The target was the adenylate kinase isoenzyme 6 homolog from Eimeriidae: MQRRPNILVTGTPGVGKTTFCQQLAEDLDLEHINVGKLISDESLFQEWDDELKCSIFDEDKVADRLNELLSSGGKLVDFHSCDFMEPSWFALVFVLRAETHIIYDRLAARHYSESKIQENVQSEIFQVLLDEATETFGEEKVTQLQSNVMDDLTTNIAVATQKYQAALGVACGQ

The starting design was a 65-residue minibinder: DLKTILKFFVKFLFKMVDNNDDELEEIFEELLEKLEKKVEESGSKDFLYPVEQIYELYEFLIKRQ

The predicted pose of the binder on its target:
């Protein structure tokens, strides 16, 4: 099968996933799938919950949709949760990291409540997304990328590009 | 367990952002130093990074007011 590899990018809210994904998808001619937007646009929610007055995304619906979208290859998926995803979907997984005070400042600038900032800072302190990605996909597929300063973006794009080109060679059966 | 204790330190730190004084800073620092020693003595390397992050966050949010 000569399908182009798919990439997953994950990390705690505030690490800069969207900017990285936009630049990388443009550079590698990949289709960027923002799963948060996908959920909203296609209404991939569980049944309405009158008590919570909100919708929780439906992992089964999202997985079914991603399985369909990823079958043609050449996708870059962007989401803050990955334990429901299939290991075989992605050749590469990038976990973006940031220092916790930087995440604090970025989320505060977005006017997150203190309790929401605490949840995300705690998640990063305990490396929740890194552990989730490692457990789901294995250490060999996972690369951590530090995303603290603007120069990191250039470095991270270079690393991701190099790994993508290597994965492209494997996908072509070389 | 150690993870639960560390989560409590993060919660304590966020409470100090809202309501802090010199006595709370002293208590936090003493407890965190003791916790760090326990983590080191346990041989569990899984919690060294969280302890370091709690120290750094405390410095940026409380001490650099």

The site was a mostly helical stretch of the target from R97 to Q127, where Y104, I117, V121, I125 and F126 offered hydrophobic surface among polar neighbors. The binder met it with helices 1 and 3. All structures and effects on binding here were computed rather than measured, so they may be mistaken.

## Trial 1: F14L, Q53R, I54L

Against the starting design, F14L, Q53R and I54L together were computed to be unfavorable. In binder helix 1, F14 had rested against the target's Y104, I117, Q118 and V121; the smaller leucine kept only Y104 and Q118. In helix 3, Q53R lost a hydrogen bond to target T100, and I54L gave up a faint touch on I125. New contacts along helix 1 apparently did not compensate.

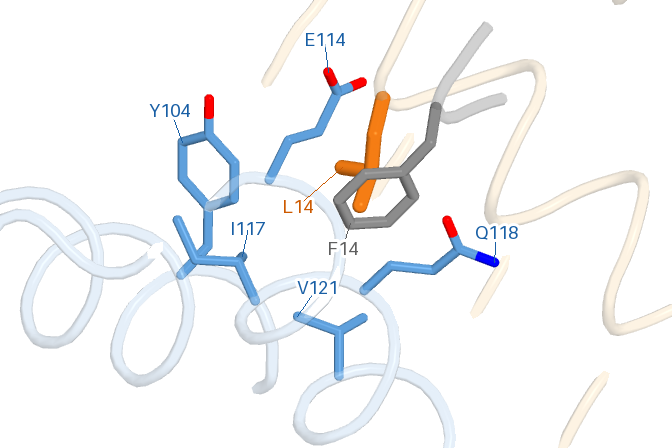
F14L, with the old side chain gray, the new one orange, and target Y104, I117, Q118 and V121 blue. The close-ups each come from a single predicted structure, whose polar contacts are dashed; the text goes by what most predictions agree on, which may be fewer bonds.

## Trial 2: F14L, P50R, L61F

Combining F14L with P50R and L61F was computed to be strongly unfavorable. In helix 3, P50 had lain against target I125 and F126, and L61 against Y104. The variant could not be placed reliably, so its contacts offered no explanation.

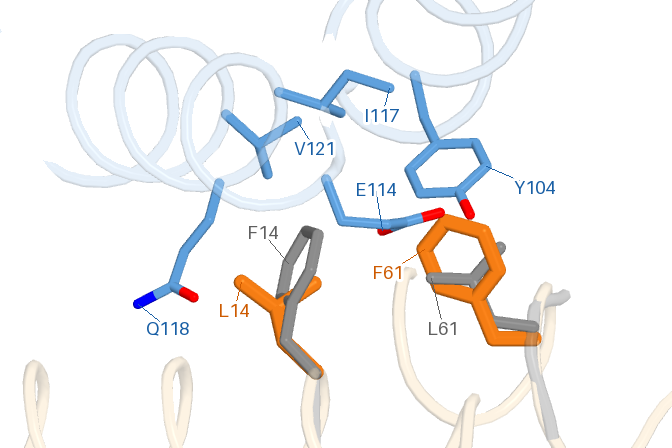
F14L and L61F, overlaid on the earlier pose near target Y104, I117 and V121.

## Trial 3: P50K

P50K alone was computed to be unfavorable. Lysine still reached target I125 and F126, and binder R64 gained a salt bridge to D105, but binder Q53 lost its hold on T100. Replacing compact proline with a long, charged residue may have disturbed the neighboring fit.

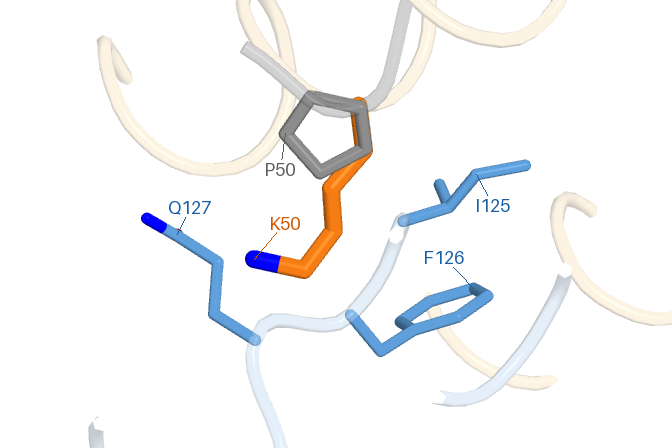
P50K beside target I125, F126 and Q127.

## Trial 4: F14L, I54E, L61I

The computed effect of F14L, I54E and L61I was highly unfavorable. No dependable binding arrangement emerged. Removing the F14 ring while putting a charge near the target's hydrophobic I125 was a plausible cause, though neither change was isolated.

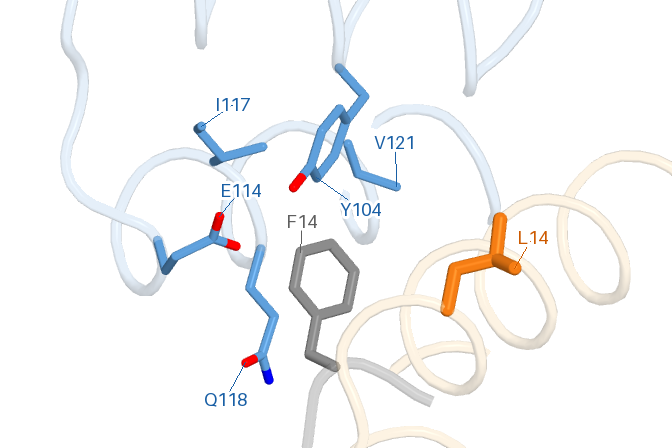
F14L on the earlier pose, with target Y104, I117, Q118 and V121.

## Trial 5: K7T, F14Q, Q53V

K7T, F14Q and Q53V were computed to be very unfavorable as a set, leaving the binder's position uncertain. In helix 1, K7 had stretched along target Q122 and F126, a reach threonine probably lacked. Glutamine made position 14 polar, and valine could not supply Q53's side-chain hydrogen bonding.

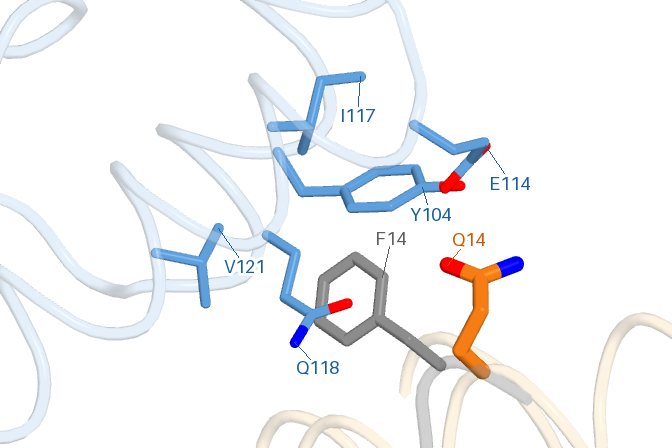
F14Q superimposed on the earlier pose, facing target Y104, I117, Q118 and V121.

## Trial 6: K11L, F14L, Q53E

With K11L, F14L and Q53E, the prediction was strongly unfavorable. Binder K11 had only grazed target Q118, so the other changes had more contact to lose, but without a credible complex the cause stayed open. The starting design remained the running best.

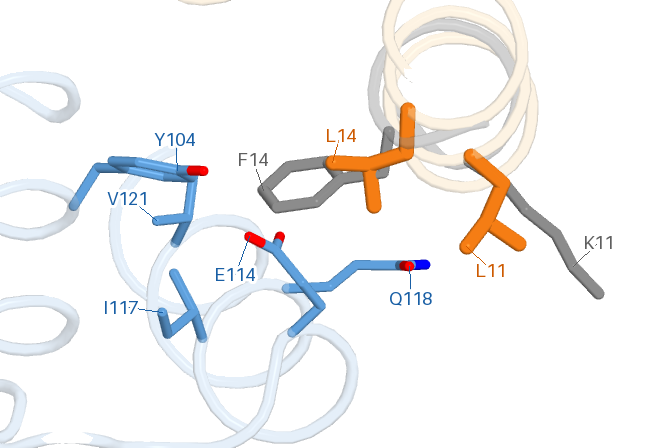
F14L and K11L on the earlier pose, near target Y104, E114 and Q118.

## Trial 7: F60Y

F60Y, in helix 3, was computed to be favorable and became the running best. Tyrosine kept the ring's contact with target H101 and also reached D105, forming a hydrogen bond. The added hydroxyl likely suited this polar spot by giving the aspartate a partner at no cost in packing.

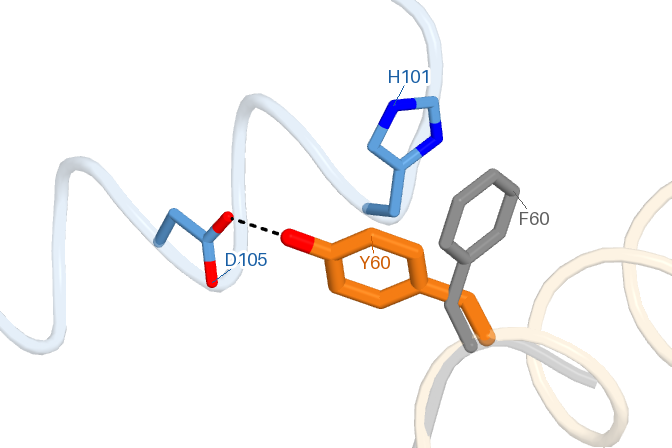
F60Y beside target H101 and D105.

## Trial 8: Q53R

Added to the F60Y design, Q53R was computed to be highly unfavorable. Binder Q53 by now only brushed target T100 and I125, yet the arginine variant had no reliable placement. Such light contacts did not explain so large an effect.

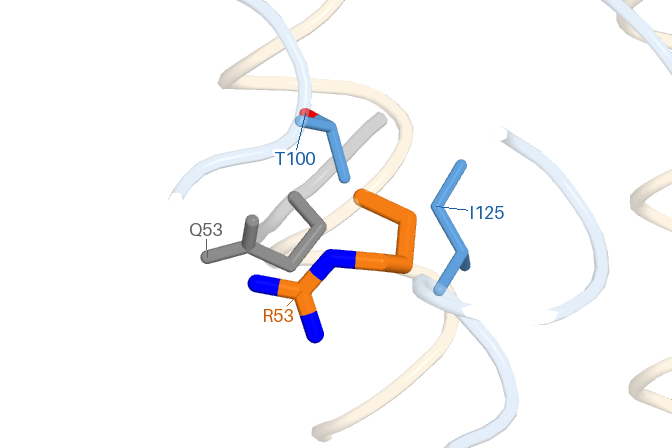
Q53R overlaid on the earlier pose, with target T100 and I125.

## Trial 9: L61F

L61F on its own came out as strongly unfavorable in the computation. Leucine had nestled against target Y104, whereas phenylalanine only skimmed I125 from a shifted binder position. The bulkier ring may have been hard to accommodate in this design.

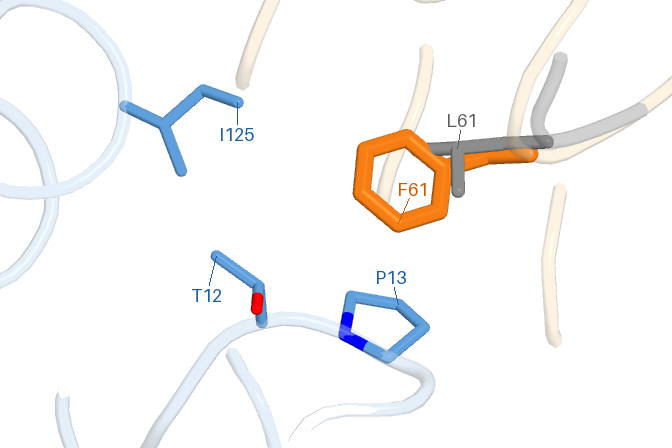
L61F with the old binder laid onto the new pose, near target T12, P13 and I125.

## Trial 10: Y60I

For Y60I, the computed result was very unfavorable, and the binder's placement became uncertain. Isoleucine had neither a flat ring to lay against target H101 nor a hydroxyl for D105, suggesting that hydrophobicity alone was not enough here.

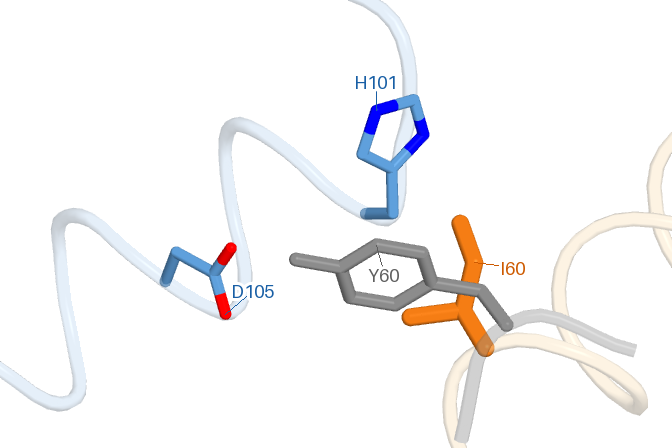
Y60I on the earlier pose, beside target H101 and D105.

## Trial 11: P50A

P50A was computed to be roughly neutral and was not carried forward. Alanine made only glancing contact with target I125 and F126, while binder D46 gained a hydrogen bond to Q127. That gain may have offset the looser packing.

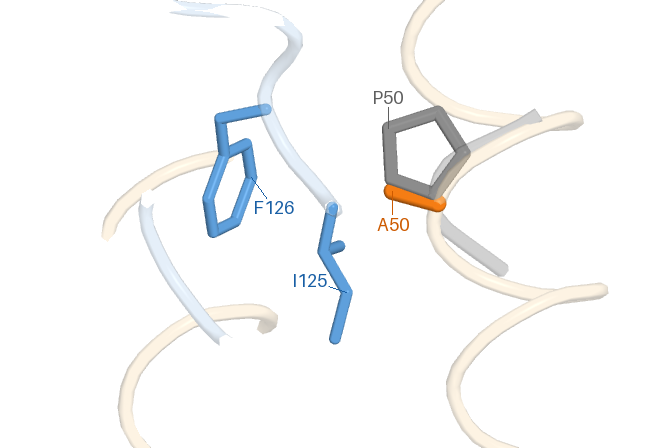
P50A next to target I125 and F126.

## Trial 12: K11P, E36K, Q53R

Together, K11P, E36K and Q53R were computed to be favorable, and all three joined F60Y in the running best. Binder R53 settled against target I125, which glutamine had only brushed, and binder V10 gained contact with Q122. P11 stayed at the fringe of the interface, and position 36, in helix 2, had no lasting target contact before or after.

Q53R alone had been highly unfavorable, so its effect appeared to depend on one or both companions. Proline may have adjusted helix 1, but no variant separated its contribution from that of E36K.

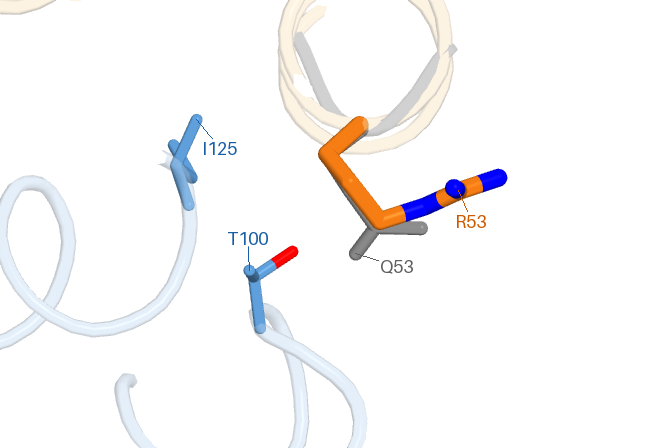
Q53R beside target T100 and I125.

## Trial 13: V10A, D18L, L61F

V10A, D18L and L61F were computed to be strongly unfavorable. Alanine loosened the contact with target Q122, and binder F14 lost I117. The new L18, in a binder loop, reached target E114, binder K7 gained a backbone hydrogen bond to Q122, and F61 stayed on Y104 this time. Thinner packing along helix 1 may have outweighed the additions.

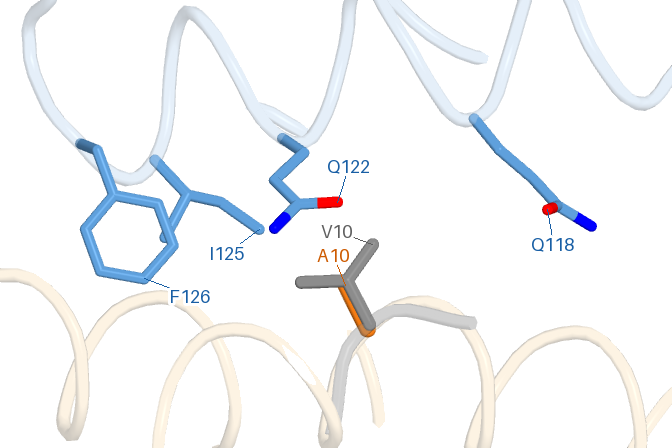
V10A among target Q118, Q122, I125 and F126.

## Trial 14: V10A, D18L, K37P

The prediction for V10A and D18L with K37P was also highly unfavorable, with no trustworthy complex to inspect. Binder K37 had made no steady contact with the target, but proline could have disrupted helix 2, compounding the loss of valine's bulk beside target Q122.

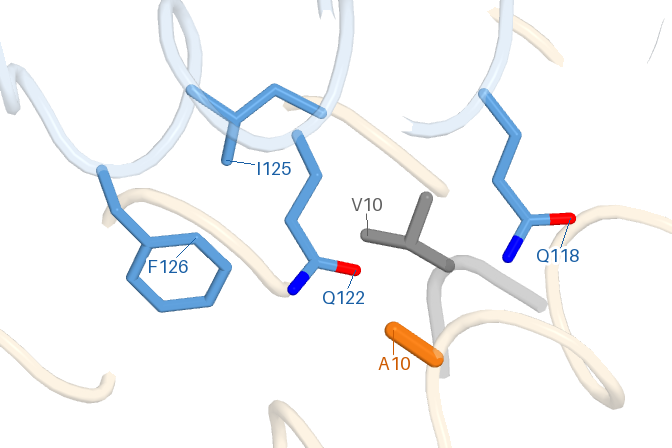
V10A overlaid on the earlier pose, near target Q118, Q122, I125 and F126.

## Trial 15: V17G, D18L, P50A

V17G, D18L and P50A had a very unfavorable computed effect, and the binder could not be positioned with confidence. Of the original residues, only P50 had steadily touched the target, at F126. Since P50A had been tolerated earlier, the loop changes were plausible suspects, with glycine perhaps adding too much flexibility.

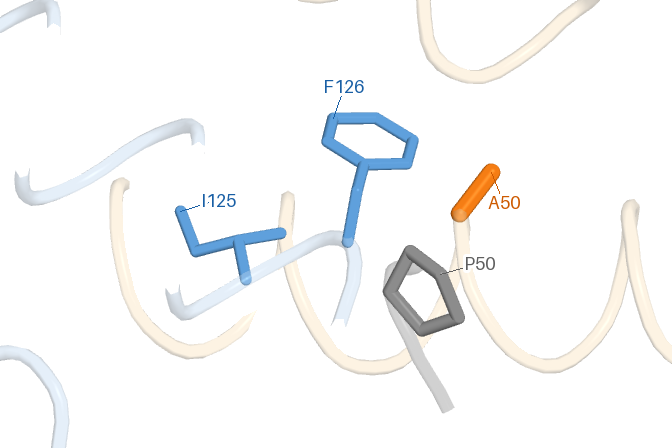
P50A on the earlier pose, with target I125 and F126.

## Trial 16: R53I

R53I was computed to be strongly unfavorable. Isoleucine kept the contact with target I125, and both it and binder L57 reached T100, but binder Y49 lost its hydrogen bond to R97. The extra packing may have come at the expense of how helix 3 sat on the target.

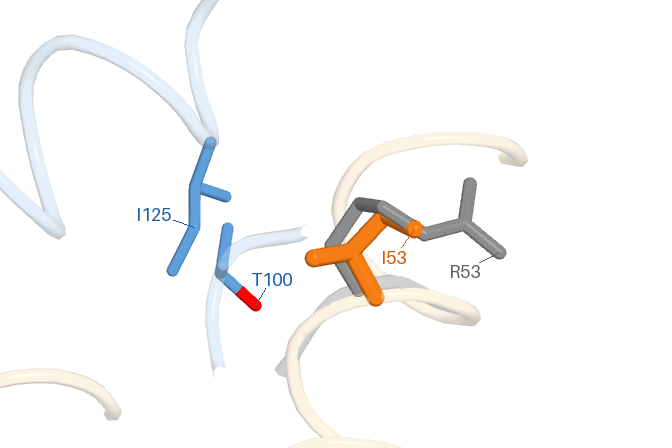
R53I beside target T100 and I125.

## What the predictions favored

The overall best design came from trial 12 and carried K11P, E36K, Q53R and F60Y: DLKTILKFFVPFLFKMVDNNDDELEEIFEELLEKLKKKVEESGSKDFLYPVERIYELYEYLIKRQ

It was computed to be far more favorable than the start, with a confidently modelled interface.

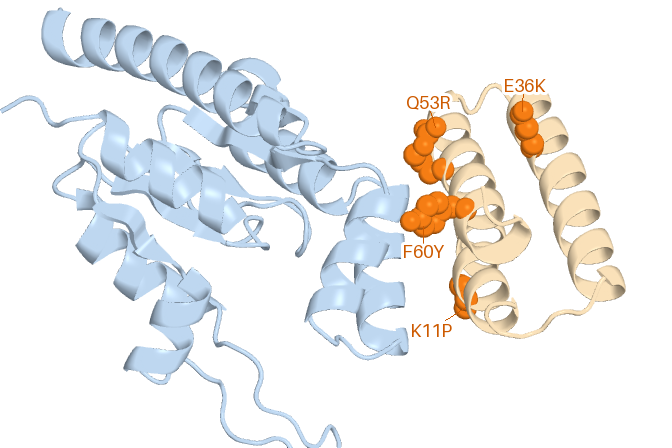
The final complex, with the target pale blue, the binder pale orange and the changed side chains as orange spheres.

The predictions favored a binder that covered the target's hydrophobic surface with two helices and met its polar neighbors with tyrosines. On helix 1, that meant L6 and the long K7 against target F126, V10 against Q122, and aromatic F14 across Y104, I117, Q118 and V121. Every variant that replaced F14 or V10 fared worse, although each included other changes.

On helix 3, the favored pattern was Y49 hydrogen bonding to target R97, a compact residue at 50 beside F126, and aliphatic I54, L57 and L61 against I125, H101 and Y104, respectively. The clearest single gain was Y60, with a ring for target H101 and a hydroxyl for D105. Binder R53, against I125, was favored only alongside K11P and E36K.

The predictions argued against lysine at binder position 50, isoleucine at 53 or 60, and phenylalanine at 61. They also suggested caution with changes that added a contact while costing an established one elsewhere.